# Fitting a minibinder to a bacterial zinc-finger protein

How does a small protein hold a surface where oily side chains lie among charged ones? Covering the oily groups is favorable, but burying a charge without a partner is costly. That is the problem posed by this target, a transcription factor zinc-finger domain-containing protein from Gammaproteobacteria.

Target sequence: MKCPKCRTTDLKPTKIEDGLPVMGCPGCDGASLSLLYYRDWAERNEPVEQSDSFDADVTVENDAKTALSCPKCSKLMTKYSVSSEHKNRIDLCGFCDEAWLDGSEWTLLKSLELAHKLPKVFTDQWQRKVRDEKMESKKVDRLKRLVGESDTAKAVEIRDWLKNHDRKVAIVQFIGSE

Starting minibinder, 75 residues: QRLPPVYYPGNYGLARRFIELFLERRGNPEYRESYEAVKDDPDLLPFFAYWLGANEMSPEEDRELRRIVEAEARQ

Here is the predicted structure of the unmutated complex.
């Protein structure tokens, strides 16, 4: 079975956790993870917590754009965004239930407390959440460029305060009357 | 779904015998190398058996080899 990224390297059995074997690529450190074995592992093991020190070094732009074929059935895999703060996307073959993880993506999943909740990433709800968060981040960044970081923080705080306020319209009208 | 006994972590002897039967029938040199690399790991050996069953044989062959191995273990 060949690595879907390197295409010439044979995948080898390896472990990403005690009791969680995968087919790993020694060339790129990617891995094909069976969701059947993952489910067995997740049911037998308590959730792992990871340090918040994980950073953006794991972001690889070219990998996020490249279409990958399933190493088992050769059909194109579907990409799923992991987080709004990272460009990483996990590939899934819906026919074989095999996920493809790039080199540091398992560590990323652990840092986001998703290692025991991996199937959540593949839901429409999760993907909508990620898209909405990215759009919100763009709106905040645009305001920062207009008014600066301090004033943006105040605006976000006020918006969050008013979000579910019964008298939001009156308060906003008063603020805007100046 | 549940893993068959041959592939379940900790069933080291069943997994070893399953892989040995596969290698006797098919004989791919690269799988011999992979087997030697994992044969002493109680996590990797059953997974390698699973991987061979899922990718290198028909569902009928996989079931046949599993039945043979399980029958040998009971005798």
């Amino acid at each position: 079975m060949k690595c879907p990224k390197c295409r010439t390297t044979d995948l080898k059995p390896t472990k990403i956790e005690d009791g969680l074997p995968v087919m790993g690529c020694p060339g790129c450190d990617g891995a094909s993870l069976s969701l059947l074995y993952y489910r067995d592992w997740a049911e037998r093991n308590e959730p792992v917590e990871q340090s918040d020190s994980f950073d953006a070094d794991v972001t690889v732009e070219n990998d996020a754009k490249t279409a990958l074929s399933c190493p088992k059935c050769s059909k194109l895999m579907t990409k799923y965004s992991v987080s709004s703060e990272h460009k990483n996307r996990i590939d899934l073959c819906g026919f074989c239930d095999e996920a493809w993880l790039d080199g540091s993506e398992w560590t990323l999943l652990k840092s986001l407390e998703l290692a025991h909740k991996l199937p959540k990433v593949f839901t429409d709800q999760w993907q909508r959440k990620v898209r909405d968060e990215k759009m919100e981040s763009k709106k905040v960044d645009r305001l920062k460029r207009l008014v600066g970081e301090s004033d943006t923080a105040k605006a976000v705080e006020i918006r969050d305060w008013l979000k579910n306020h019964d008298r939001k319209v009156a308060i906003v009208q008063f603020i805007g009357s100046e | 779904q549940r893993l068959p006994p041959v592939y379940y972590p900790g069933n080291y002897g069943l997994a070893r015998r399953f892989i040995e039967l596969f290698l006797e029938r098919r004989g791919n040199p690269e799988y011999r190398e992979s087997y030697e690399a994992v044969k002493d790991d109680p996590d990797l050996l059953p997974f390698f058996a699973y991987w061979l069953g899922a990718n290198e044989m028909s569902p009928e062959e996989d079931r046949e080899l599993r039945r043979i191995v399980e029958a040998e273990a009971r005798q």

All structures and binding outcomes here are computed, and none has been tested by experiment. Each variant is compared with the parent, the best design so far, and its swaps are carried forward only where stated.

## Around the target's strands

Q: Binder E30 lies near the like-charged target D10, and binder L44 rests against target P13, T14, K15 and P21. Do E30T and L44K reduce affinity for the target?

A: Yes, predicted affinity decreases, and no reliable bound arrangement emerges. Placing lysine in a largely nonpolar contact is the likelier cause, though the swaps are not separated.

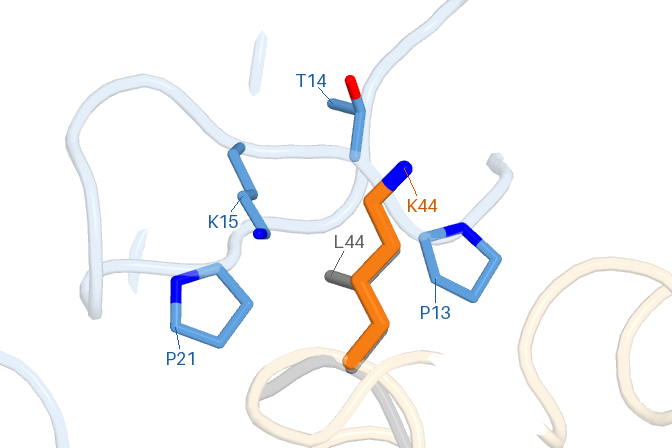
L44K beside target P13, T14, K15 and P21, with the old side chain gray, the new one orange and target residues blue. Only one of the repeated predictions is pictured each time, with dashes for its possible hydrogen bonds; only those that persist from model to model count as bonds in the text.

Q: Binder W51 covers target M1 and M23, while binder N55 meets target M1 and K72. Would W51V and N55Q strengthen the grip?

A: No, modelled binding stays roughly where it was. V51 retains only M23, and Q55 grazes target M1, P71 and K72. Binder F48 leaves target P13, but binder Y50 gains a hydrogen bond to K72, perhaps offsetting the lost packing.

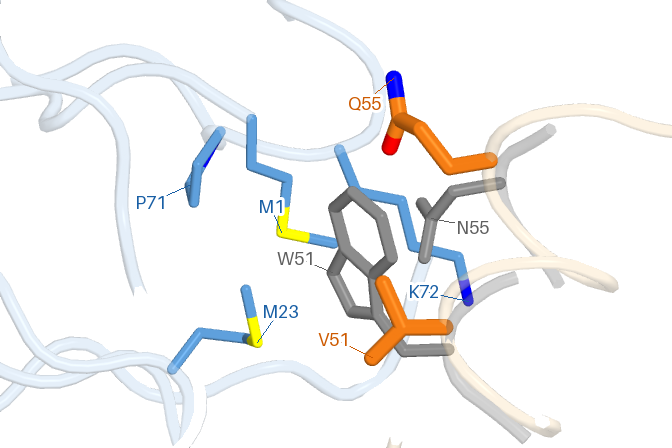
W51V and N55Q with target M1, M23, P71 and K72.

Q: Binder D41 and D43 both form salt bridges with target K15, and D43 also hydrogen-bonds to the backbone of target G19. Do D41K and D43S compromise recognition?

A: Yes, predicted recognition is severely compromised, and the binder's placement becomes uncertain. Together the swaps remove both negative partners of K15 and add a positive charge, probably turning attraction into repulsion.

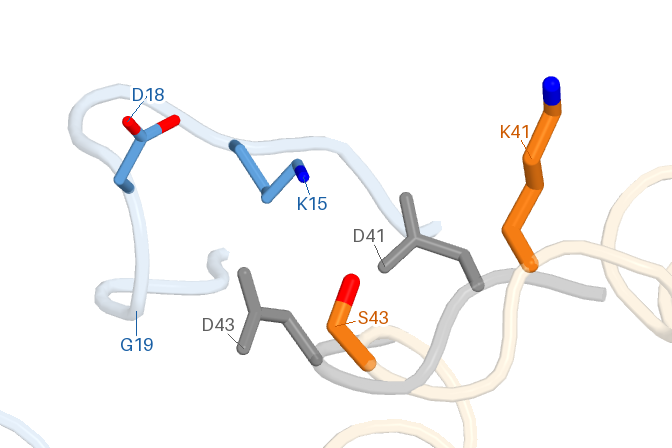
D41K and D43S laid onto the parent's pose, with target K15, D18 and G19.

Q: Binder N28 has no lasting target contact, and binder E30 sits near target D10. Do N28S and E30K reduce affinity?

A: No, computed affinity seems steady. S28 remains free of the target, and K30 only brushes D10. These charges may be too exposed to water to matter much.

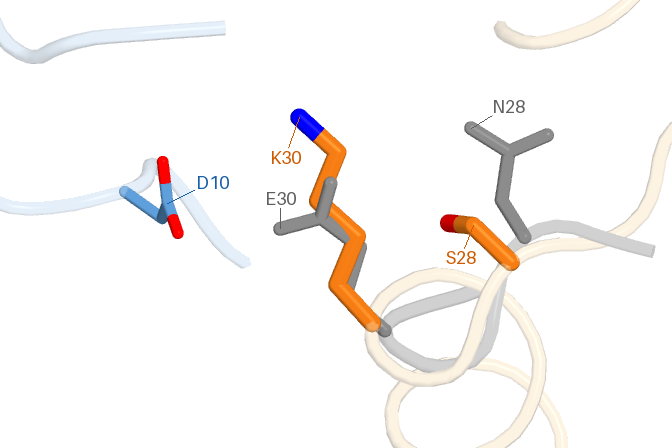
N28S and E30K with target D10.

Q: Binder L44 lies on target P13, T14, K15 and P21, and binder F47 on target P21, V22, M23 and Y37. Would L44R and F47R tighten the grip?

A: No, the predicted grip is far weaker, with no dependable docking. Two long, charged side chains probably lose water here without finding compensating partners.

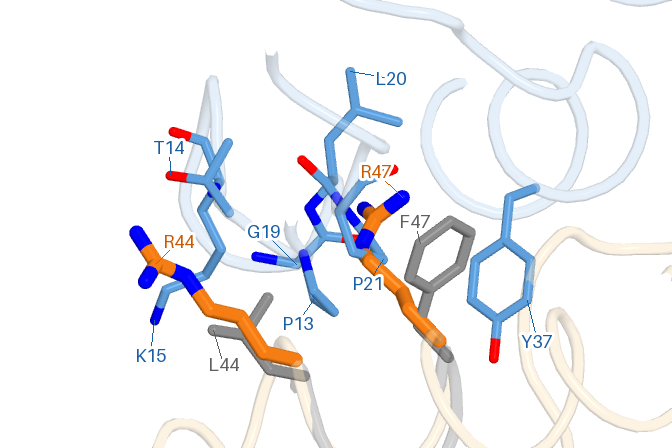
L44R and F47R laid onto the parent's pose, with target P13, T14, K15, G19, L20, P21 and Y37.

Q: Binder W51 leans on target M1 and M23. Does W51Y compromise recognition?

A: No, modelled recognition is essentially unaffected. Y51 keeps both methionines and hydrogen-bonds to the M1 backbone, while binder F48 and N55 lose touch with target P13 and M1, respectively. The gains and losses may cancel.

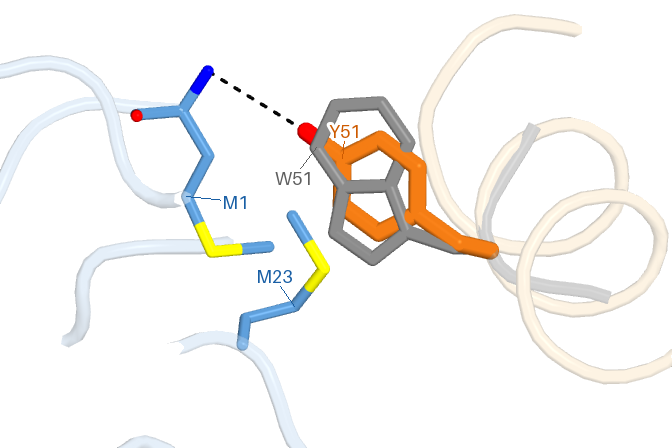
W51Y with target M1 and M23.

Q: The ring of binder F47 nestles among target P21, V22, M23 and Y37. Does F47N alone reduce affinity?

A: Yes, predicted affinity falls sharply, leaving no convincing complex. A small polar amide presumably cannot replace the ring's broad nonpolar surface.

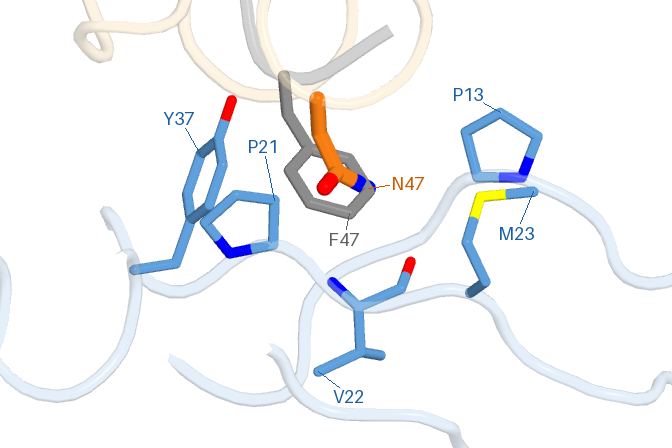
F47N with target P13, P21, V22, M23 and Y37.

## The helical face

Q: Binder S34 just reaches target K12, and binder A54 just reaches target K72. Would S34Q and A54R strengthen the grip?

A: Yes, they strengthen predicted binding, and this variant becomes the parent. Q34 merely skims target P13. R54 hydrogen-bonds to the backbone of target C96 and, through its own backbone, to K72. These bonds plausibly outweigh the nearness of two positive charges, although neither swap is tested alone.

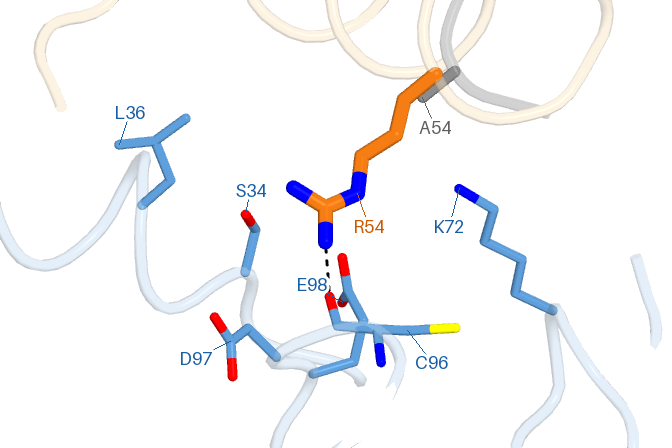
A54R with target S34, L36, K72, C96, D97 and E98.

Q: In this parent, binder F47 still contacts target P21, V22, M23 and Y37. Does F47V compromise recognition?

A: Yes, computed recognition suffers greatly, and the binder finds no trustworthy position. Valine is nonpolar but short, suggesting that this site needs reach and shape as well as oiliness.

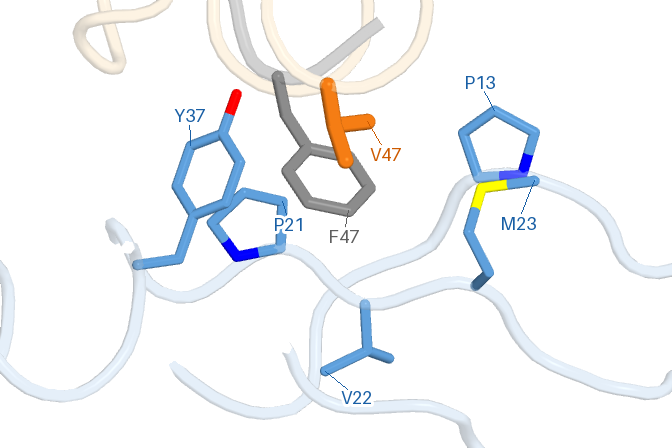
F47V with target P13, P21, V22, M23 and Y37.

Q: Binder L3 sits against target L36, Y37 and D40, and binder F47 occupies the neighboring nonpolar patch. Do L3Y and F47E reduce affinity?

A: Yes, affinity is expected to drop steeply, and no clear binding mode remains. Burying glutamate could explain this, given the other F47 swaps, so the effect of L3Y is unknown.

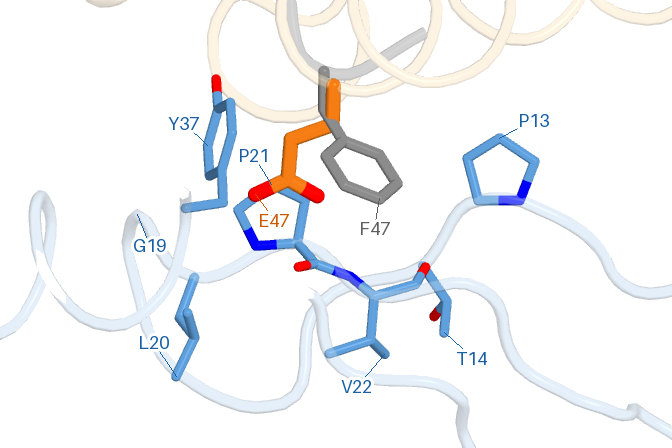
F47E laid onto the parent's pose, with target P13, T14, G19, L20, P21, V22 and Y37.

## The binder's opening loop and first helix

Q: Binder Y8, in the loop, makes no consistent target contact. Would Y8R strengthen the grip?

A: Yes, modelled binding strengthens, and the swap is kept. R8 lightly touches target D40. Attraction between opposite charges is a reasonable explanation, though the contact is slim.

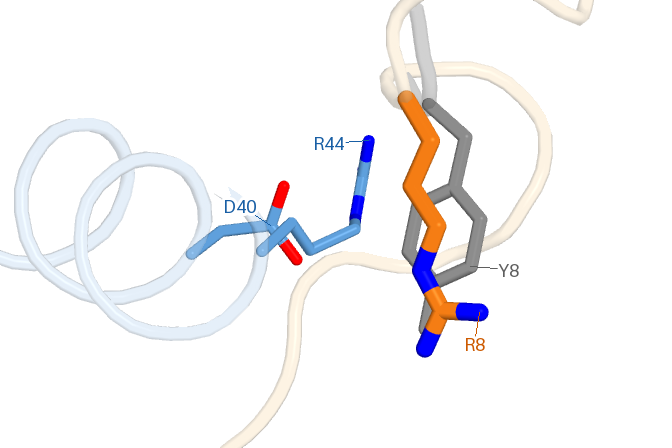
Y8R with target D40 and R44.

Q: Binder Y12, in the first helix, also lacks a stable target contact. Does Y12E compromise recognition?

A: No, predicted recognition improves, and the swap joins the parent. E12 has no regular partner on the target either, but binder R8 now forms a salt bridge with target D40. The backbone hydrogen bond from binder R54 to target K72, absent in the parent's model, returns. The benefit may be indirect, through how the binder settles.

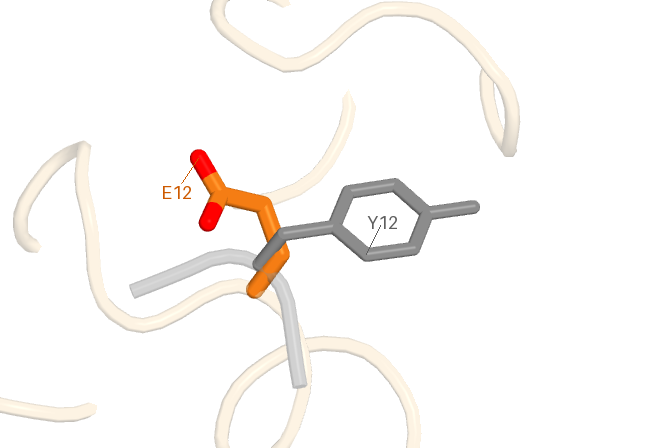
Y12E, with no target residue close enough to be drawn.

## The nonpolar contacts and their edges

Q: Binder F48 grazes target P13, and binder G53 has no persistent target contact. Do F48Y and G53A reduce affinity?

A: No, computed affinity seems to increase, and both swaps are kept. Neither new residue steadily touches the target, so contacts do not explain the gain. Alanine may stabilize the third helix, or tyrosine may better suit an exposed position.

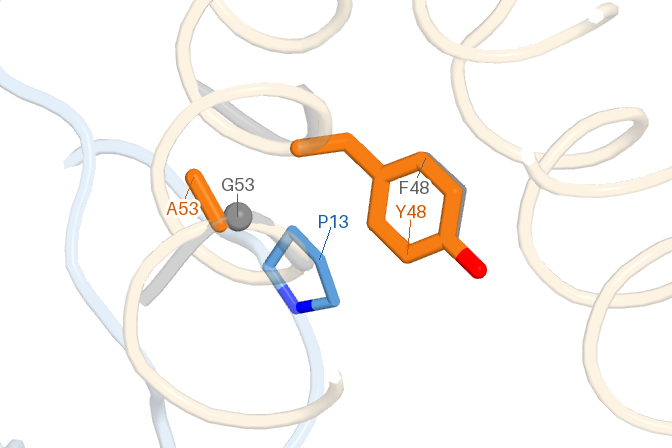
F48Y and G53A with target P13.

Q: Binder L44 now meets target P13, T14 and K15, while binder F47 spans target P13, P21, V22, M23 and Y37. Would L44F and F47L strengthen the grip?

A: No, the modelled grip weakens greatly, with no credible bound structure. The two side chains simply trade places, which suggests that the location of the bulk matters.

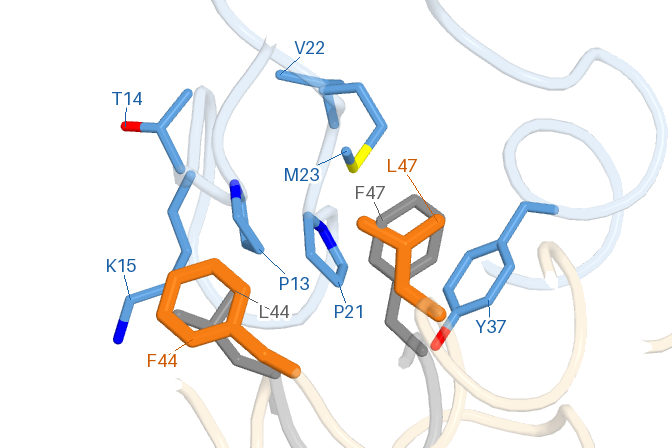
L44F and F47L with target P13, T14, K15, P21, V22, M23 and Y37.

Q: Binder L3 still rests on target L36, Y37 and D40. Does L3I compromise recognition?

A: No, predicted recognition is about the same, and the parent stays. I3 touches the same residues, probably because it resembles leucine in size and chemistry. A salt bridge that binder R54 makes with target E98 in the parent disappears without evident cost.

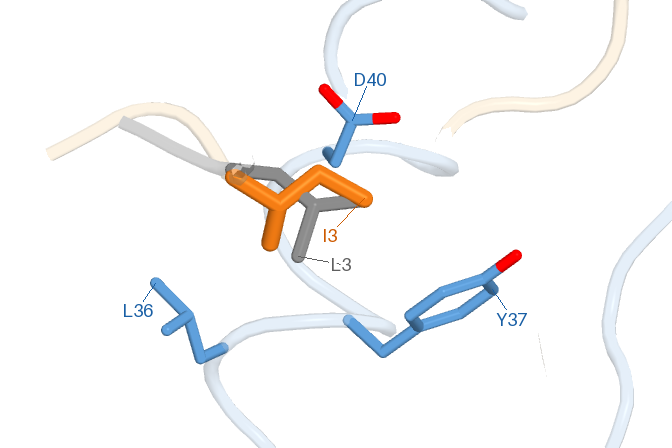
L3I with target L36, Y37 and D40.

## The whole interface

The best design carries Y8R, Y12E, S34Q, F48Y, G53A and A54R. It is predicted to bind far better than the start, with a confidently modelled interface.

Final sequence: QRLPPVYRPGNEGLARRFIELFLERRGNPEYREQYEAVKDDPDLLPFYAYWLARNEMSPEEDRELRRIVEAEARQ

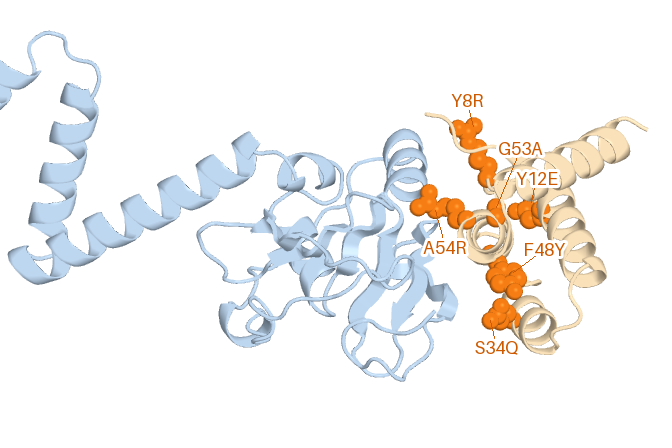
The final complex, with the target pale blue, the binder pale orange and side chains that differ from the start as orange spheres.

The predictions most clearly favor phenylalanine at binder position 47, against target P13, P21, V22, M23 and Y37. Every variant replacing it fares far worse. Beside it, they favor binder L44 for packing and the acidic binder D41 and D43 around target K15, though this evidence comes from paired swaps.

At the edges, they favor arginine at binder position 8, facing target D40, and the variant with arginine at 54, reaching target C96 and E98. Binder E12 and the Y48 and A53 pair appear to help without direct contact. Binder position 3 accepts leucine or isoleucine, and 51 accepts tryptophan or tyrosine, or even valine alongside N55Q.

The models argue against smaller or polar side chains at binder position 47, positive charge at 44, exchanging those two residues, and stripping target K15 of its acidic partners.